User: Which surface does this nanobody cover on its target, a DUF559 domain-containing protein from Lacibacter luteus?
Target: MFEGANPIVFELAKELRRNMTVAEQKLWSHLKQGIGGFKFRRQHPLKNYIADFYCHKLKFVIEADGGIHNKPEVKEYDAIREQNLNEWGYEVVRFTNEQIFKDEEKVIRRIADIIDELKNKR
Starting nanobody: EVKLVESGGGLVQPGGSLRLSCAASGSLSSFSSIGWYRQTPGKQRDLVADITSSGTPDYGDSVKGRFTISRDNTKNTVYLQMNSLKPEDTAVYYCYGLRGSRLLYWGQGTQVTVSS

A model of the two together, with the target as the first chain:
């Protein structure tokens, strides 16, 4: 629960969970049972943002980026969003849809490596 | 930099009408969903209405039949026609927009006051 969270973000997140993209579905198939004992949630509100996948215990955000994220105004949005999330203590990693489809095993290994790094930070 | 700017709020008597506008600085067609929520003093925020890029509207239970949401892509503007207004509709009305799966944009809010 986040103070000042906009309740419409929760309603939007609920709808998005029912309509995940194919790339998100592929990632979720690996994350839904957890990795290394760390549970992930999908389409999770963080203040006025929605995280594609979120592990609360590690404050770890994973994102699947489709082609819209190549647009300059979206790159600017993403940079500000990531800066805010980092300032709030979240670690953010983003993968393109192409990486998820083409290099799925590398993506999962990278996620596991980051989890190992984060769990060793005290 | 996409901005949403609300207008059209004000004071109206019970049973009256108002039309709110939400102007987007970028292309409205890039929003998968755009709409309105409201904040009533001392109460939780609630969904008023939103409309998809294909034109499919959705309404909160408390406003169904009284409010109509529409979009004009040539003006990059979403409208909320509010009819049969009641004192419980008094709130700050906020525009919001969703692009893709997680890009959220918020307006500044416009006050609607319904009082006799």
């Amino acid at each position: 629960m986040f103070e000042g969270a906009n309740p419409i973000v929760f309603e939007l997140a609920k709808e998005l969970r029912r309509n995940m993209t194919v790339a998100e579905q592929k990632l979720w198939s690996h994350l839904k049972q957890g990795i290394g004992g760390f549970k992930f949630r999908r389409q999770h509100p963080l203040k006025n943002y929605i995280a594609d996948f979120y592990c609360h215990k590690l404050k770890f955000v994973i994102e699947a980026d489709g082609g819209i994220h190549n647009k300059p105004e979206v790159k600017e949005y993403d940079a500000i969003r990531e800066q805010n999330l980092n300032e709030w203590g979240y670690e953010v990693v983003r993968f393109t849809n192409e990486q998820i489809f083409k290099d799925e095993e590398k993506v999962i290994r990278r996620i596991a490596d980051i989890i190992d790094e984060l769990k060793n930070k005290r | 930099e996409v901005k949403l700017v609300e207008s059209g709020g004000g004071l109206v008597q019970p049973g009256g009408s108002l039309r709110l506008s939400c102007a987007a600085s970028g292309s409205l067609s890039s929003f998968s969903s755009i709409g309105w929520y409201r904040q009533t003093p001392g109460k939780q925020r609630d969904l008023v209405a939103d409309i998809t890029s294909s034109g499919t509207p959705d309404y909160g239970d408390s406003v169904k039949g009284r409010f109509t949401i529409s979009r004009d892509n040539t003006k990059n503007t979403v409208y909320l026609q509010m009819n049969s207004l009641k004192p419980e509709d008094t709130a700050v009305y906020y525009c919001y927009g969703l692009r893709g799966s997680r890009l959220l944009y918020w307006g500044q809010g416009t006050q609607v006051t319904v009082s006799s």

Advisor: Numbering each chain sequentially, it covers a hydrophobic helical patch at target I8, V9, L12 and L16, strand residues Y49 and I50, acidic E24, D52 and E63, and the helix bearing Y77. CDR3 makes most contacts, helped by the framework. All structures and binding changes here are computed, and none is confirmed by measurement.

User: What does Y105M do?

Advisor: It is predicted to bind worse than the starting design, our baseline. In CDR3, Y105 rests against target Y77. Methionine gives up that aromatic pairing, though the variant cannot be placed reliably enough to confirm a cause.

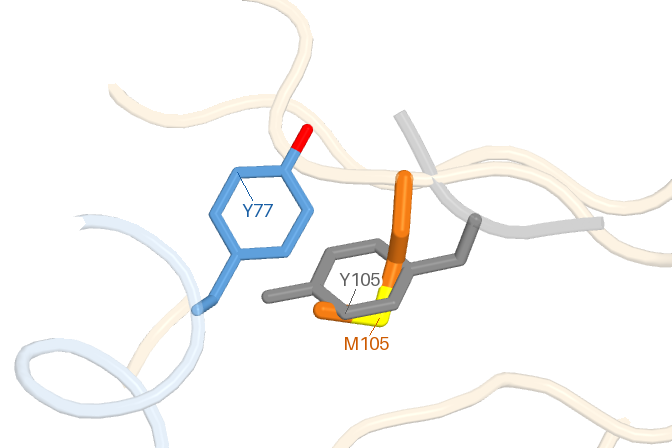
Y105M beside target Y77, with the old side chain gray, the new one orange and target residues blue. Here and below, any dashes link polar atoms that lie close in one sampled model; the description keeps to bonds found in a majority of the models.

User: And L103E?

Advisor: The calculation disfavors it. CDR3's L103 touches target H69, V74 and Y77. A charge may suit that largely nonpolar spot poorly, but the new pose is uncertain.

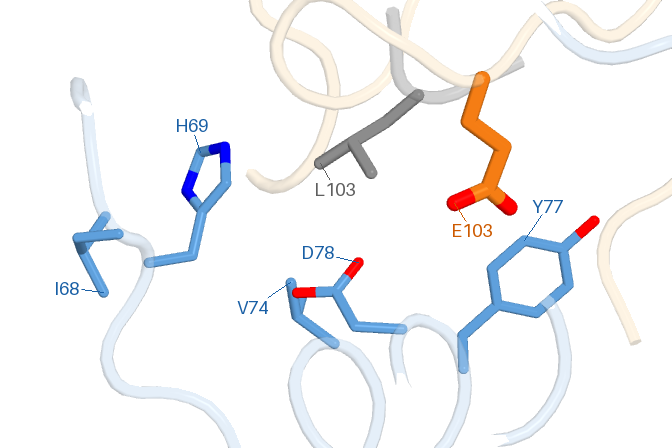
L103E with target H69, V74 and Y77.

User: What about L98Q+R99G+L103I+L104N?

Advisor: Predicted affinity falls. Among these CDR3 residues, L98 meets target L16, R99 pairs with target E73, and L104 nestles against target V9, Y49 and I50. The design removes hydrophobic and charged groups together and has no dependable pose, so no single substitution can be blamed.

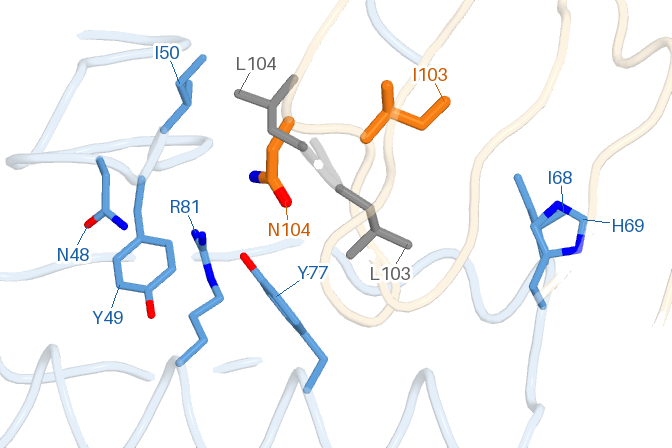
L103I and L104N near target Y49, I50 and Y77.

User: How does R102S fare?

Advisor: It ranks lower. R102 reaches from CDR3 to form salt bridges with target D52, E63 and D65 and a hydrogen bond to the target's A64 backbone. Serine is short and neutral, so it probably cannot replace these; its placement is unresolved.

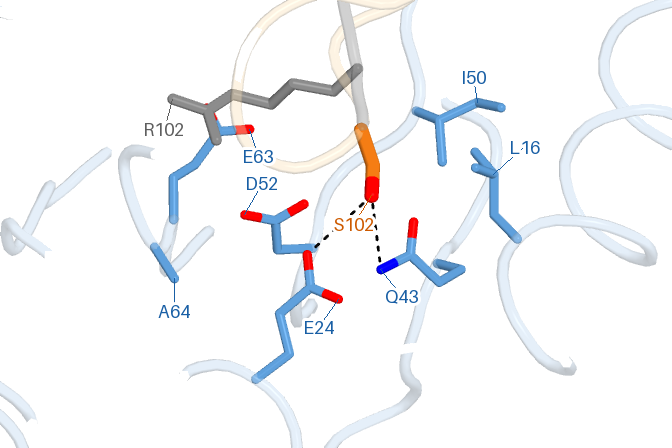
R102S near target D52, E63 and A64.

User: And S101F?

Advisor: It is predicted to impair binding. CDR3's S101 hydrogen-bonds to target E24, which phenylalanine's ring cannot do. That loss is a plausible cause, though no trustworthy pose emerges.

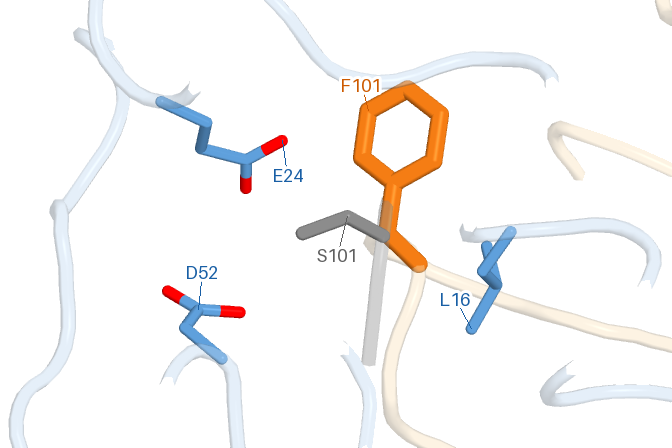
S101F with target L16, E24 and D52.

User: What happens with L104S?

Advisor: This design is predicted to bind worse. Its contacts are uncertain, but a small polar serine would likely leave a gap where leucine meets target V9, Y49 and I50.

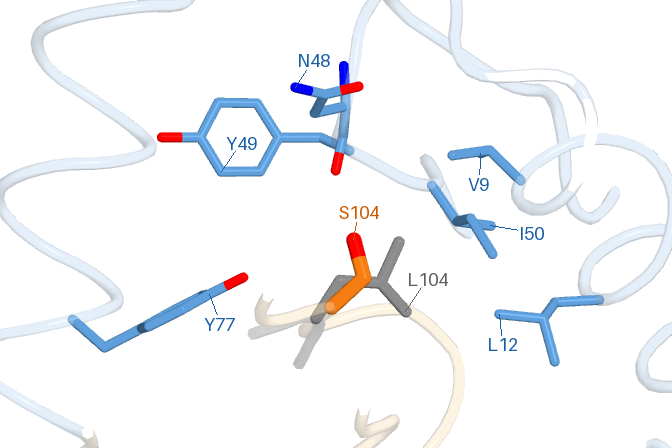
L104S overlaid on the baseline pose, near target V9, Y49 and I50.

User: How about Y96P+R99H+R102L+Y105W?

Advisor: The combination is disfavored by the calculation. Y96, early in CDR3, covers target I8 and L12, and proline could distort its strand. Both arginines that pair with target acids also go. Without a settled pose, these effects cannot be separated.

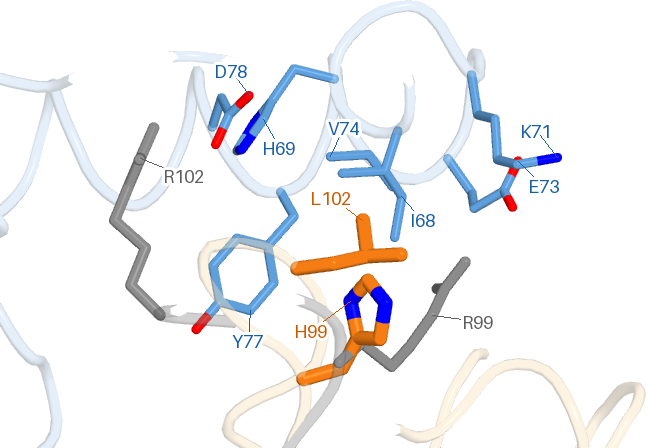
R99H and R102L overlaid on the baseline pose, near target E73, Y77 and D78.

User: What does R102T give?

Advisor: Predicted affinity drops. The pose is unclear, but threonine, like serine, lacks the length and charge to engage target D52, E63 and D65.

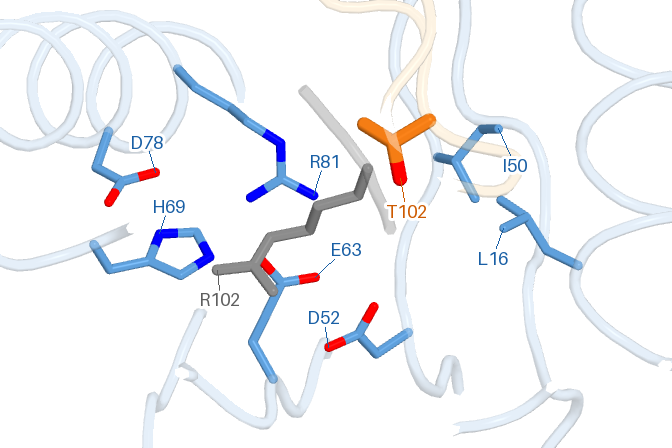
R102T overlaid on the baseline pose, near target D52 and E63.

User: And Y96W+G100T+S101V+L104P?

Advisor: It ranks lower. G100 has no stable target contact, but replacing it may stiffen CDR3, as may proline at 104. Valine also cannot keep S101's hydrogen bond to target E24. With no reliable placement, the cause stays open.

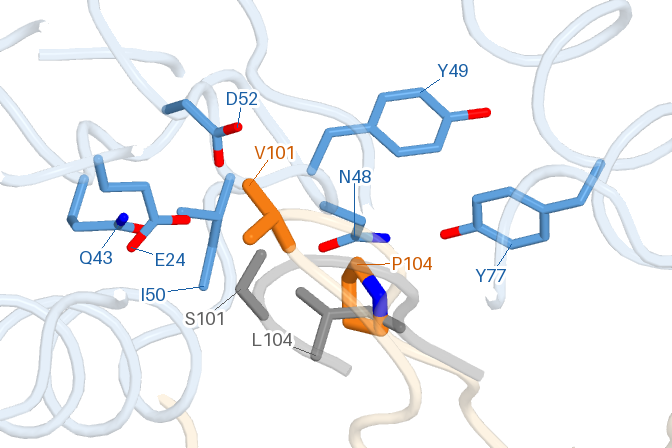
S101V and L104P overlaid on the baseline pose, near target E24, Y49 and I50.

User: What about S101R?

Advisor: Predicted affinity rises sharply, and this becomes the baseline. Serine only hydrogen-bonds to target E24. Arginine forms a salt bridge there, lies along target L16 and T21, and hydrogen-bonds to the target backbone at L16 and N19. Its reach and charge apparently outweigh losses elsewhere, including binder R102's bond to target A64.

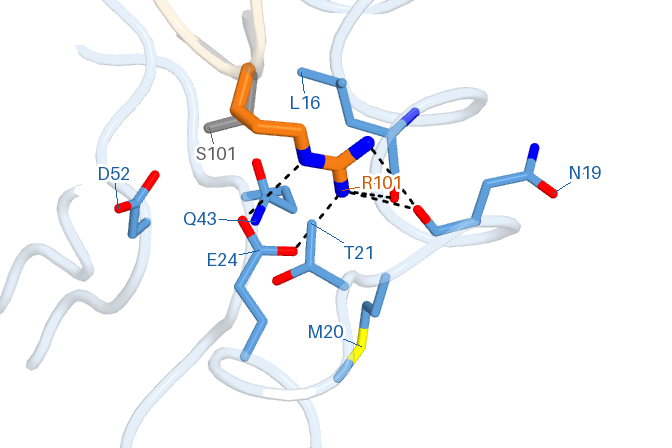
S101R among target L16, N19, T21 and E24.

User: How does Y96L+L98I+R101K+Y105D do?

Advisor: It is predicted to bind far worse, and its pose is undetermined. Lysine keeps R101's charge but offers less hydrogen bonding. The side chains facing target I8, L12, L16 and Y77 change too, so lysine alone cannot be faulted.

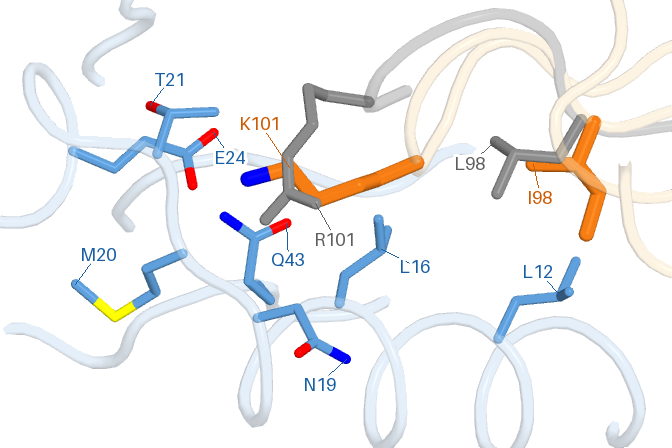
L98I and R101K overlaid on the baseline pose, near target L12, L16 and E24.

User: What does L103E do on this baseline?

Advisor: Here it is favored by the calculation and is carried forward. Leucine touches target I68, V74 and Y77, whereas glutamate lies against target Y49 in a shifted pose. Binder R99 gains contact with target Y77, and binder D58 moves near the like-charged target E15. The contacts do not clearly explain the gain, but the opposite outcome alongside S101 shows that it depends on R101.

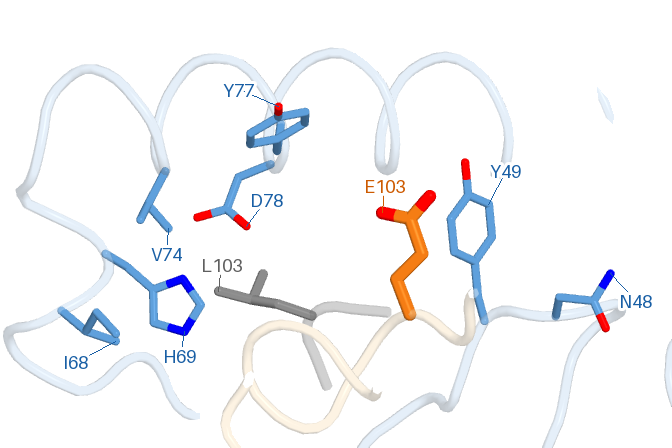
L103E with target Y49, I68, V74 and Y77.

User: And R99Y?

Advisor: The design ranks much lower. Both side chains lean on target Y77. Framework R45 loses its contacts with target N6 and P7, while binder E103 gains a hydrogen bond to target Y77. These mixed changes do not readily account for so large a drop.

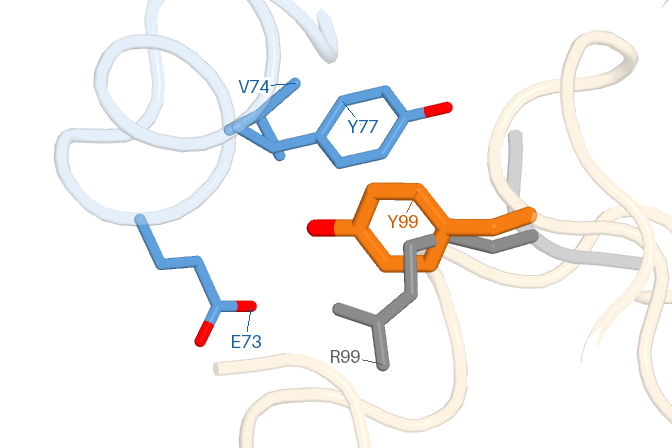
R99Y near target E73, V74 and Y77.

User: What about T52S+R101Y+E103L+L104I?

Advisor: Predicted affinity falls steeply, and no pose is convincing. T52 in CDR2 has no lasting target contact. Tyrosine cannot keep R101's salt bridge to target E24, a plausible cost, but E103 and L104 change at the same time.

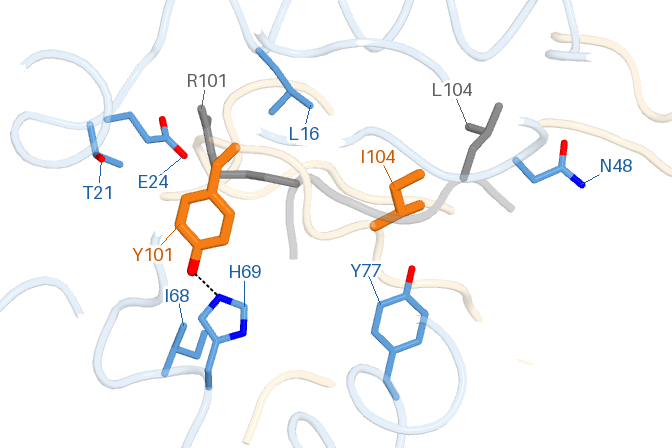
R101Y and L104I near target L16, E24 and N48.

User: How does E103W fare?

Advisor: The calculation strongly disfavors it. Tryptophan removes the charge and adds bulk where glutamate meets target Y49. Either could matter, and the variant's position is too uncertain to tell.

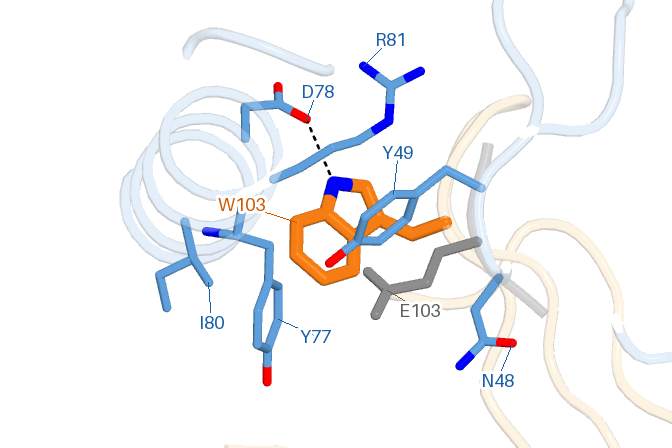
E103W with target N48, Y49 and Y77.

User: And L104I alone?

Advisor: It is predicted to impair binding. Isoleucine keeps the backbone hydrogen bond to target N48 and the contacts with target V9 and L12, but trades target N6 and I8 for I50. Branching nearer the backbone seems to fit this patch less well.

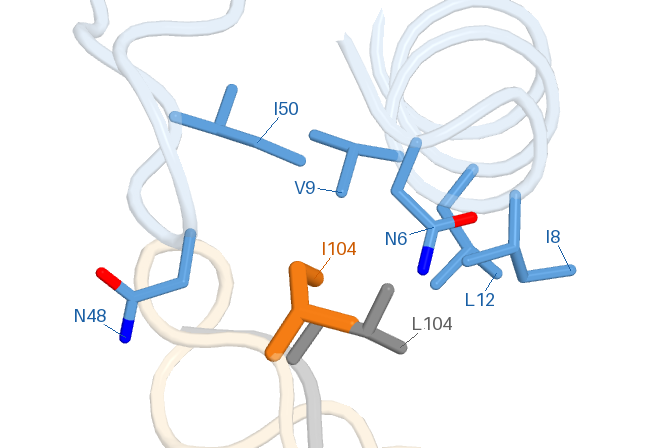
L104I among target N6, I8, V9, L12 and I50.

User: What does E103H do?

Advisor: It is predicted to bind much worse. Histidine keeps contact with target Y49 and adds hydrogen bonds to target N48 and Y77, so local contacts do not explain the result. As with tryptophan, losing the negative charge may matter.

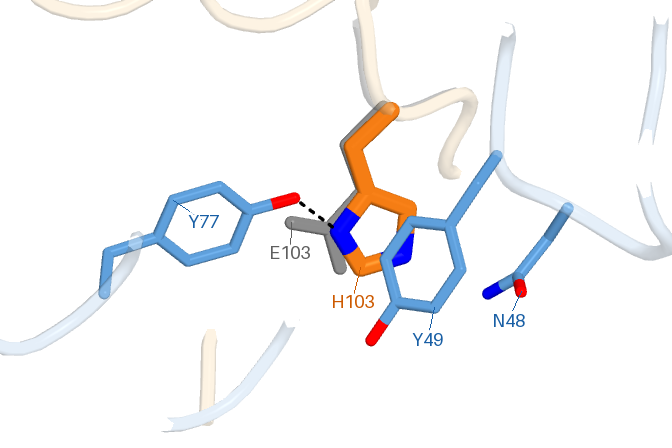
E103H with target N48, Y49 and Y77.

User: And S30L+D58K+R99Y+G100R?

Advisor: This design ranks higher and becomes the baseline. In CDR2, K58 turns a likely repulsion from target E15 into a salt bridge. In CDR3, R100 pairs with target D78, where glycine had no steady partner. Y99 stays against target Y77, and position 30 in CDR1 still makes no persistent contact. The new charge pairs plausibly help, but neither is isolated, and R99Y alone is strongly disfavored.

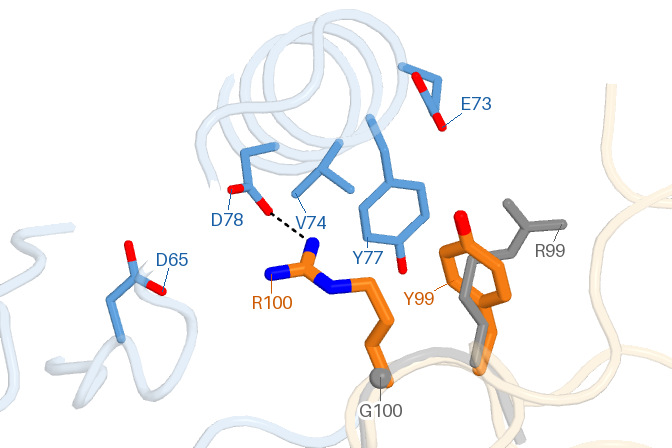
R99Y and G100R near target E73, Y77 and D78.

User: Which design ranks best overall?

Advisor: That one, which carries S30L+D58K+R99Y+G100R+S101R+L103E. It is predicted to bind far better than the start, with moderate confidence in the modelled interface.
Final nanobody: EVKLVESGGGLVQPGGSLRLSCAASGSLSLFSSIGWYRQTPGKQRDLVADITSSGTPKYGDSVKGRFTISRDNTKNTVYLQMNSLKPEDTAVYYCYGLYRRRELYWGQGTQVTVSS

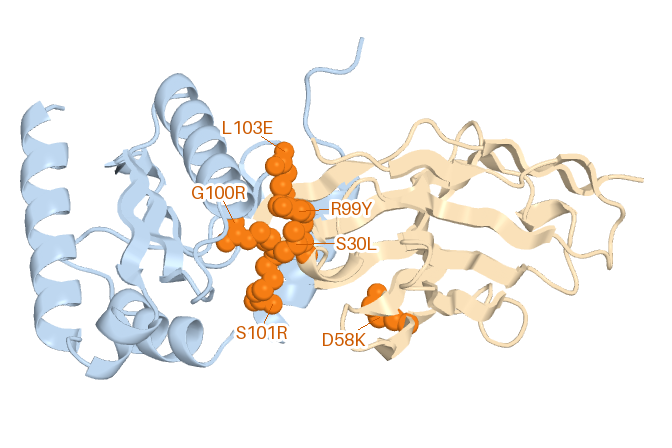
The final complex, with the target pale blue, the binder pale orange and side chains that differ from the start as orange spheres.

User: What does this target want from a binder?

Advisor: The predictions favor positive charges reaching its acids, alongside hydrophobic cover for its helical patch. The clearest case is arginine at binder 101, spanning target L16, N19 and E24. Arginine at 102 serves target D52 and E63. K58 and R100, facing target E15 and D78, have support only as part of a combination.

Leucine is preferred at binder 104, against target I8 and V9, while binder Y37, L47, Y96 and L98 cover the rest of that patch. Tyrosine is favored over methionine at 105. Glutamate suits 103, beside target Y49, but only with R101 present.

The calculations argue against short neutral residues at 102, phenylalanine at 101, serine or isoleucine at 104, histidine or tryptophan at 103, and R99Y by itself. They also caution against assuming that added contacts help, or that a substitution behaves alike in every background.